# Editing a nanobody against a DUF4365 domain-containing protein from Cyanophyceae

Target sequence: MENKSCFHWIVRNNFDDADFWLVNKGSLKDLGNPVKQFQPYYTGLKCPVLILPEYGYYLCVYFQQIGVWRKYAIGATNYQSLRITDIRRIFNELSQQHSMQYNGGINVKITY

Starting nanobody, numbered sequentially rather than by an antibody scheme: QVQLQESGGGLVQAGGSLRLSCAASGTTSGFFIMGWYRQAPGKERELVASIFYGGLAFYADSVKGRFTISRDNAKNTVYLQMNSLKPEDTAVYYCAVLRLVTGERVRFYSYWGQGTQVTVSS

Backbone model:
């Protein structure tokens, strides 16, 4: 099985078949929030085959809380956005870790 | 430099209770996952319970209904309430945590405590 199919996150806009979506425009406090309702312009995420969508959702809650997305925000003071290319870059980094470093050595349940 | 301080282990009679604590220092960011593992003599280390930043928890089947994991994000501390203890719960209990570090690359780092002995006598 190729690395891409087992540990790769799929990141697309207009992605109604995603596991969940990230808010990618609005106020800074909302950018990167995961939501469970499809919108064509939100960035959708489909977790790697070996990762529970529930783990992925809480990972994104954590990312937002610790400020991962703040440096990628672009736009005017009262209207900011996240580009899909920046979102994809972050999840490509995670794809490498999943295939190479089994959750940083902590044996937590990340699959069913 | 993350440091973990475990406490609360000891000797207890079967049916008793203990509460383990693990305080993390050396970072201002929170942890994605905090958890407890145990290792009995001659056995492999096994997951007991883990808890996400948002509060979602997972338990080994052998402890469900008896143990409760919780975390205090303000104190970077994880707790394990162990009720209805059995002799087979005897083990060294290890705290473990997982956090994200951001920079040029995004990486997860894990940290382990030194362990605390729990002994349950019949």
């Amino acid at each position: 099985m190729e690395n891409k199919s087992c540990f790769h996150w799929i990141v697309r806009n207009n992605f109604d078949d995603a596991d969940f979506w990230l808010v990618n425009k609005g106020s800074l406090k909302d950018l990167g929030n995961p939501v469970k309702q499809f919108q064509p312009y939100y960035t959708g995420l489909k977790c790697p085959v070996l990762i529970l969508p529930e783990y992925g959702y809480y990972l994104c809650v954590y990312f937002q809380q610790i400020g991962v997305w703040r440096k990628y925000a672009i736009g005017a003071t009262n209207y900011q956005s996240l580009r899909i290319t920046d979102i994809r870059r972050i999840f490509n980094e995670l794809s490498q870790q999943h295939s190479m470093q089994y959750n940083g050595g902590i044996n937590v349940k990340i699959t069913y | 430099q993350v440091q973990l301080q475990e406490s609360g282990g000891g000797l207890v009679q079967a049916g008793g209770s203990l509460r383990l604590s693990c305080a993390a220092s050396g970072t201002t960011s929170g942890f994605f996952i905090m958890g407890w593992y145990r290792q009995a003599p001659g056995k492999e280390r096994e997951l007991v319970a883990s808890i996400f930043y948002g509060g979602l928890a997972f338990y080994a089947d052998s402890v469900k209904g008896r143990f409760t994991i919780s975390r205090d994000n303000a104190k970077n501390t994880v707790y394990l309430q162990m009720n209805s203890l059995k002799p087979e719960d005897t083990a060294v209990y290890y705290c473990a945590v997982l956090r994200l570090v951001t920079g040029e690359r995004v990486r997860f780092y894990s940290y382990w405590g030194q362990g605390t002995q729990v002994t349950v006598s019949s």

All structures and binding effects here were computed, not measured, and may be mistaken.

## Round 1: Gly30→Ala + Phe31→Ser + Val106→Ala

In the binder's CDR1, Gly30 made a backbone hydrogen bond to target Tyr62, which Phe31 grazed. In CDR3, Val106 rested on target Ile90 and bonded through its backbone to Gln97.

Predicted affinity decreased, so the starting design remained the baseline. The nanobody docked differently, with Ala106 against target Leu50 and Ile51, and position 30 lost its bond. No single edit could be blamed.

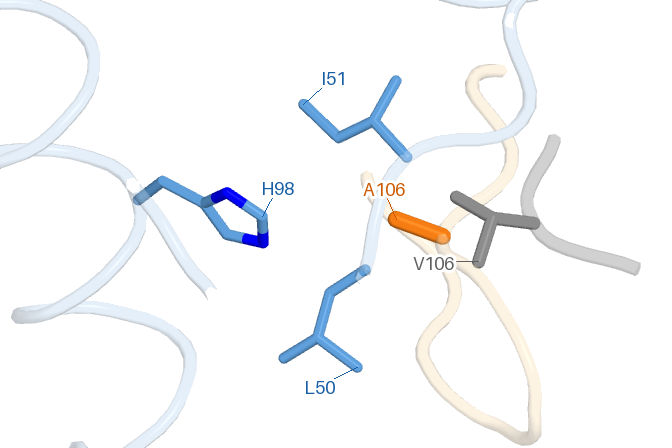
Val106→Ala near target Leu50, Ile51 and His98, with the old binder overlaid on the new pose (old side chain gray, new orange, target blue). Dashes in these pictures mark polar contacts in a single prediction; the text follows the consensus of the predictions, so the two can differ.

## Round 2: Gly54→Lys + Phe58→Val + Arg105→Leu

In CDR2, Gly54 brushed target Tyr58, while binder Phe58 had no steady partner. CDR3's Arg105 formed a salt bridge with target Glu93.

The calculation strongly disfavored this variant and gave no reliable binding mode. Losing the charge pair may have contributed.

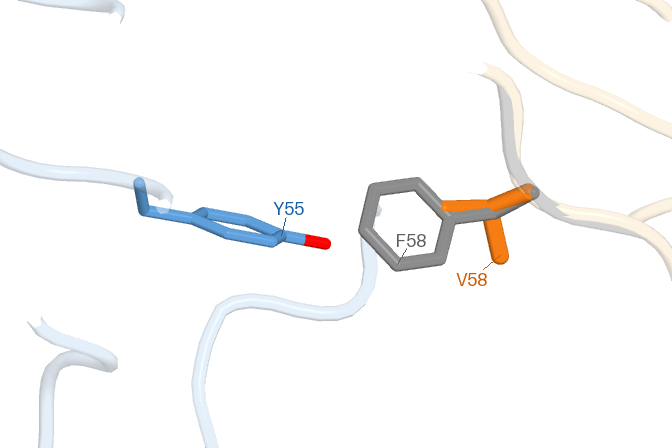
Phe58→Val near target Tyr55, overlaid on the earlier pose.

## Round 3: Phe32→Leu + Phe58→Pro + Arg99→Gln

CDR1's Phe32 lay against target Tyr58, Leu59 and Tyr62. Binder Phe58 lacked a lasting contact, and CDR3's Arg99 skimmed target Tyr62.

Predicted affinity increased, and all three edits entered the baseline. Leu32 still met target Leu59 and Tyr62, Pro58 grazed target Tyr55 and Gly104, and Gln99 stayed peripheral. Binder Leu56 and Ala96 gained packing against target Tyr55 and Ile106, respectively, while Arg105 lost its packing against target Glu93. Smaller side chains may have let the surfaces settle together.

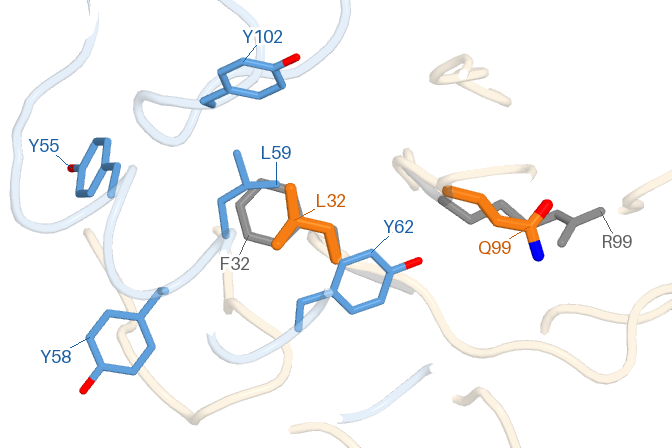
Phe32→Leu + Arg99→Gln with target Tyr58, Leu59 and Tyr62.

## Round 4: Phe31→Ile + Leu56→Ile + Leu98→Asn

CDR2's Leu56 sat against target Glu54, Tyr55 and Tyr58. Phe31 and CDR3's Leu98 lightly touched target Tyr62 and Ile106, respectively.

This combination was far inferior by the score and could not be placed with confidence. Isoleucine's branching near the backbone, or a polar residue at 98, may have fitted poorly.

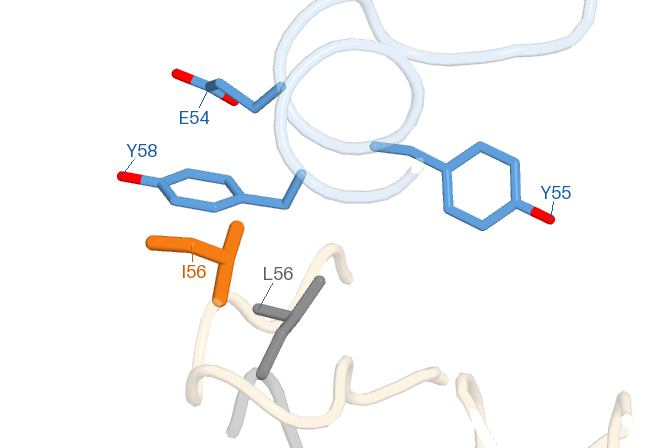
Leu56→Ile beside target Glu54, Tyr55 and Tyr58.

## Round 5: Leu32→Pro + Phe52→Trp + Leu100→Tyr

Leu32 contacted target Leu59 and Tyr62, and CDR2's Phe52 covered target Tyr55, Tyr58 and Gly104. CDR3's Leu100 nestled among target Tyr62, Phe63 and Ile66, with a backbone bond to Tyr62.

The edits were predicted to impair binding severely, and no dependable complex emerged. Proline may have distorted CDR1, or the larger rings may have crowded the target helix.

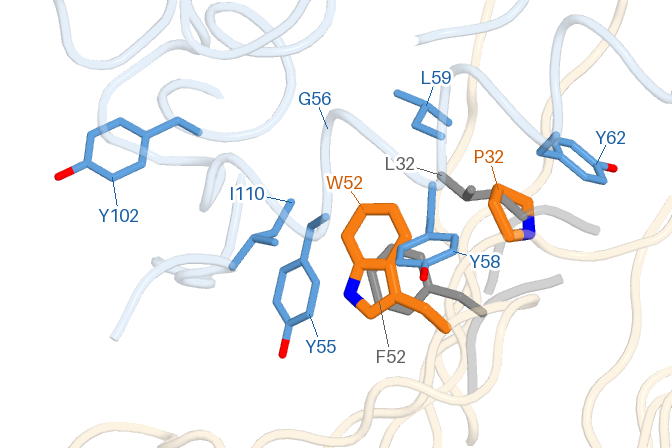
Phe52→Trp + Leu32→Pro with target Tyr55, Tyr58, Leu59 and Tyr62.

## Round 6: Gly54→Pro + Val106→Met + Arg107→Thr

Gly54 grazed target Tyr58. In CDR3, Val106's backbone bonded to target Glu93 and Gln97, and binder Arg107 brushed the latter.

Predicted affinity was much lower. Met106 added packing against target Ile90, Glu93 and Leu94, but the nanobody shifted, separating Phe108 from target Leu59 and Ala96 from target Ile106. The local gain apparently did not repay the losses elsewhere.

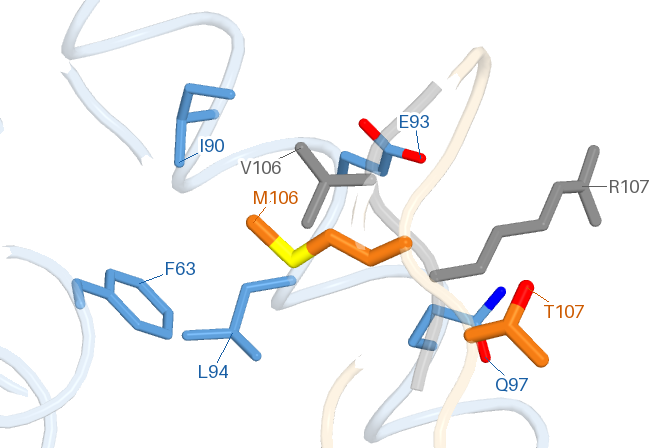
Val106→Met + Arg107→Thr with target Ile90, Glu93, Leu94 and Gln97.

## Round 7: Ile33→Leu + Pro58→Asn + Leu100→Asp

CDR1's Ile33 leaned on target Ile106, Pro58 skimmed target Tyr55 and Gly104, and Leu100 occupied the patch around target Phe63.

Predicted affinity decreased sharply, leaving the docking uncertain. Burying aspartate's charge against a hydrophobic patch was a plausible cost.

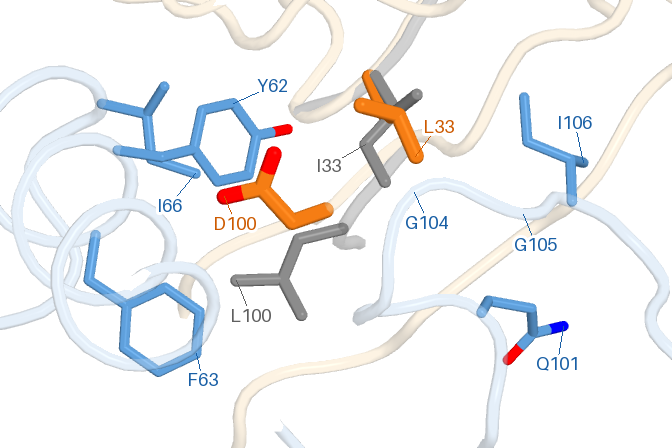
Leu100→Asp + Ile33→Leu, overlaid on the earlier pose, with target Tyr62, Phe63, Ile66 and Ile106.

## Round 8: Gly30→Asn + Tyr53→Ser + Gln99→Arg

All three binder residues met target Tyr62: Gly30 through its backbone, Gln99 faintly, and CDR2's Tyr53 through packing that extended to target Gln65.

By the score, the variant was far inferior, and its placement was unresolved. Serine probably could not replace the ring's broad surface.

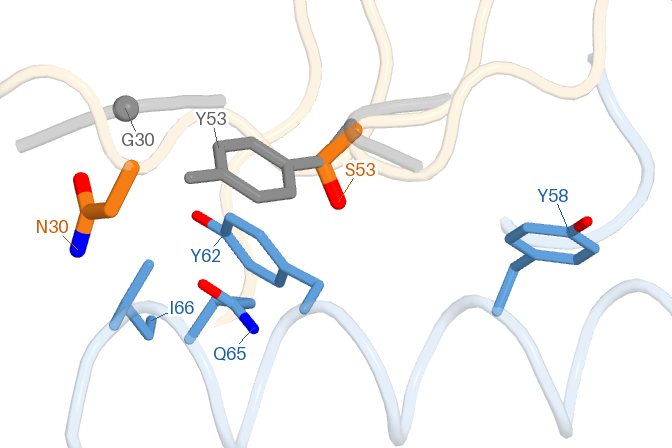
Tyr53→Ser + Gly30→Asn, overlaid on the earlier pose, near target Tyr62 and Gln65.

## Round 9: Phe31→Ile + Tyr53→Lys + Leu98→Asn

Tyr53 lay across target Tyr62 and Gln65, whereas Phe31 only grazed target Tyr62, and Leu98 target Ile106.

This set was heavily disfavored by the calculation, with no trustworthy complex. It shared two edits with round 4, so the lysine was not necessarily responsible.

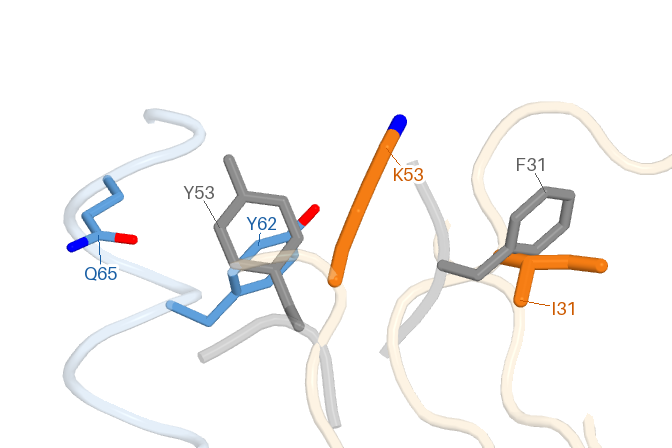
Tyr53→Lys + Phe31→Ile beside target Tyr62 and Gln65.

## Round 10: Gly30→Asn + Tyr53→Lys + Gly54→Asp

Gly30 and Tyr53 both engaged target Tyr62, and Gly54 sat at the edge of target Tyr58.

Predicted affinity was far lower, and no clear binding mode appeared. Two new charges in CDR2 may have suited this aromatic surface poorly.

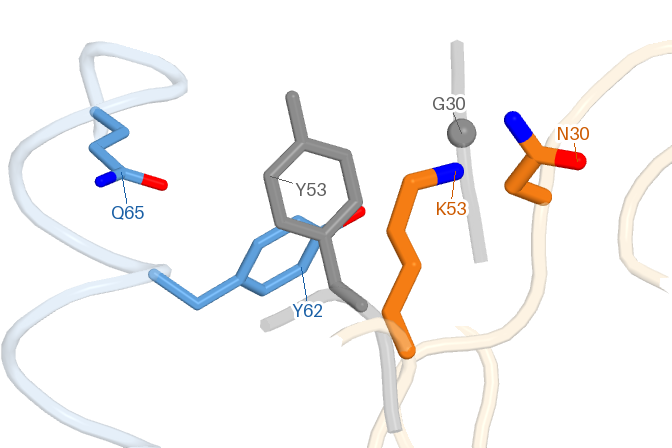
Tyr53→Lys + Gly30→Asn with target Tyr62 and Gln65.

## Round 11: Ile33→Trp + Ser50→Lys + Val97→Leu

Ile33 rested on target Ile106, which CDR3's Val97 just reached. CDR2's Ser50 hydrogen-bonded to the backbone of target Gly104.

The variant was far superior by the score and became the baseline. In a shifted pose, Trp33 packed against target Thr111 and bonded to its backbone. Lys50 lay along target Tyr55 and bonded to the backbone of target Tyr112, while Leu97 had no steady contact. Binder Tyr37 and Ala96 released target Ile106.

Tryptophan and lysine both combine reach, nonpolar surface and a hydrogen-bond donor, which may have helped secure the target's C-terminal tail.

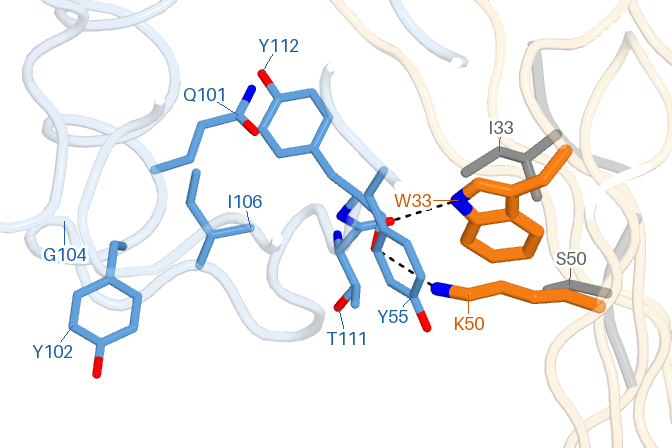
Ile33→Trp + Ser50→Lys with target Tyr55, Ile106, Thr111 and Tyr112.

## Round 12: Gly30→Asn + Arg105→Ser + Val106→Leu

Gly30 bonded to target Tyr62, and Arg105 brushed target Glu93 and Gln96. Val106 met target Glu93 and Leu94.

The edits were predicted to impair binding and were dropped. Asn30 kept the backbone bond and Leu106 reached target Ile90, but Trp33 lost its bond to target Thr111, and Lys50 its packing against target Tyr55. As in round 6, extra bulk at 106 may have disturbed distant contacts.

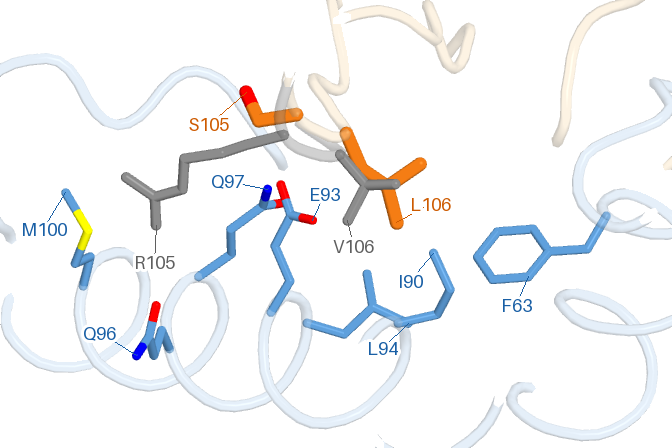
Val106→Leu + Arg105→Ser near target Ile90, Glu93, Leu94 and Gln96.

## Round 13: Leu56→Ala + Leu98→Tyr + Arg105→Ser

Leu56 covered target Glu54, Tyr55 and Tyr58, and Leu98 now pressed against target Ile110 and Tyr112. Arg105 skimmed target Glu93 and Gln96.

Predicted affinity decreased steeply, with no reliable placement. Alanine may have been too small for its site, or tyrosine too large beside the tail.

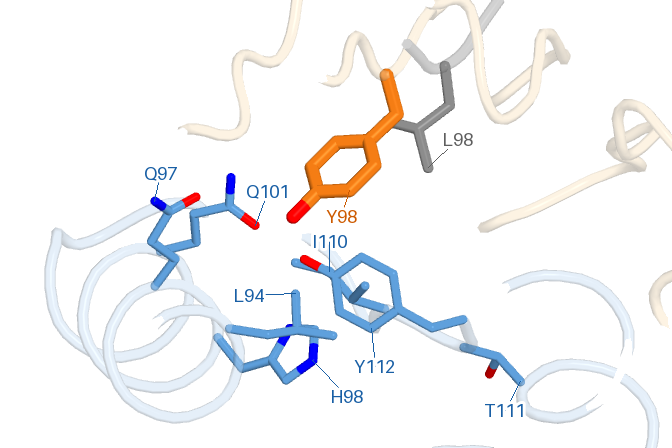
Leu98→Tyr near target Gln101, Ile110 and Tyr112.

## Round 14: Gly30→Asn + Leu56→Ala + Leu98→Tyr

Gly30 held its bond to target Tyr62, Leu56 lay on the same helix, and Leu98 contacted the target's tail.

The calculation strongly disfavored the result. In the shifted complex, Ala56 retained only target Tyr58, and Tyr98 merely grazed target His98 and Gln101. Binder Trp33 and Lys50 lost their hydrogen bonds, suggesting that the tail had been dislodged.

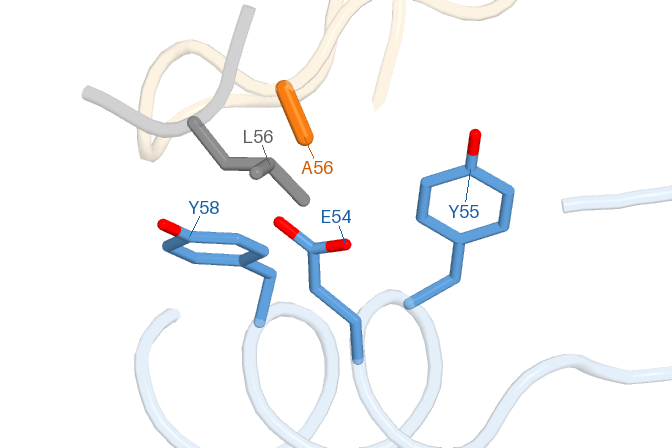
Leu56→Ala beside target Glu54, Tyr55 and Tyr58.

## Round 15: Phe31→Ile + Lys50→Gln + Phe108→Ser

Phe31 brushed target Tyr62, and Lys50 linked target Tyr55 and Tyr112. CDR3's Phe108 sat among target Leu59, Phe63, Leu94, Ile110 and Tyr112.

Predicted affinity was much lower, and the docking was unresolved. Serine likely left a hydrophobic pocket empty.

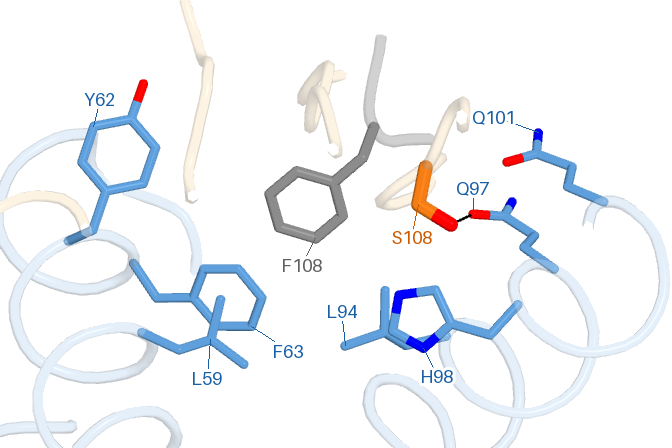
Phe108→Ser with target Leu59, Phe63, Leu94 and Gln97.

## Round 16: Lys50→Tyr + Tyr53→Arg + Leu98→Gly

Lys50 and Leu98 both engaged the target's tail. Tyr53 lay against target Tyr62 and hydrogen-bonded to target Gln65.

This variant was far inferior by the score and yielded no convincing complex. Weakening contacts to tail and helix together was a possible cause.

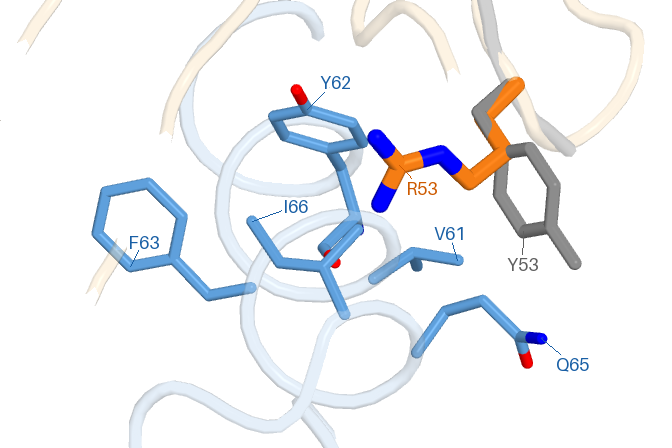
Tyr53→Arg, overlaid on the earlier pose, near target Val61, Tyr62 and Gln65.

## The final design and what the predictions favored

The best design came from round 11 and carried Phe32→Leu + Ile33→Trp + Ser50→Lys + Phe58→Pro + Val97→Leu + Arg99→Gln. Its predicted affinity was far higher than the starting design's, and its interface was modelled with confidence.

Final sequence: QVQLQESGGGLVQAGGSLRLSCAASGTTSGFLWMGWYRQAPGKERELVAKIFYGGLAPYADSVKGRFTISRDNAKNTVYLQMNSLKPEDTAVYYCALLQLVTGERVRFYSYWGQGTQVTVSS

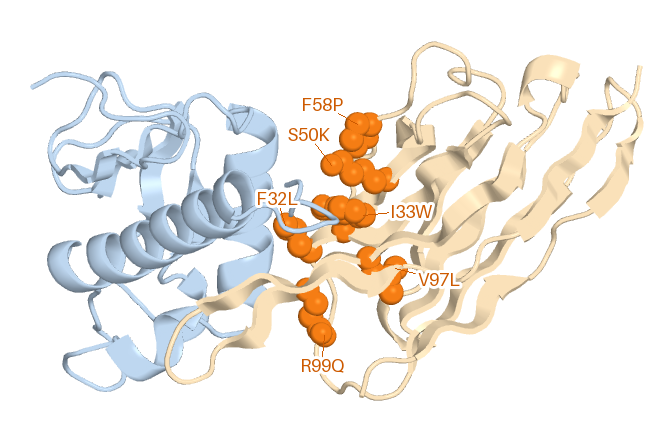
The final complex, with the target pale blue, the binder pale orange and side chains that differ from the start as orange spheres.

The predictions favored hydrophobic and aromatic coverage of the target helix from Glu54 to Ile66, supplied by binder Leu32, Phe52, Tyr53, Leu56 and Leu100, with a backbone bond from Gly30. A compact Val106 suited the helix around target Glu93, and binder Phe108's ring bridged both helices and the tail. The largest predicted gain came with long hydrogen-bond donors, Trp33 and Lys50, which held that tail alongside Leu98.

The calculation disfavored combinations that put polar residues at binder positions 98, 100 or 108, removed the ring at 53, replaced Leu56 or resized Val106. Because edits always came in groups, these preferences for individual positions remained inferences.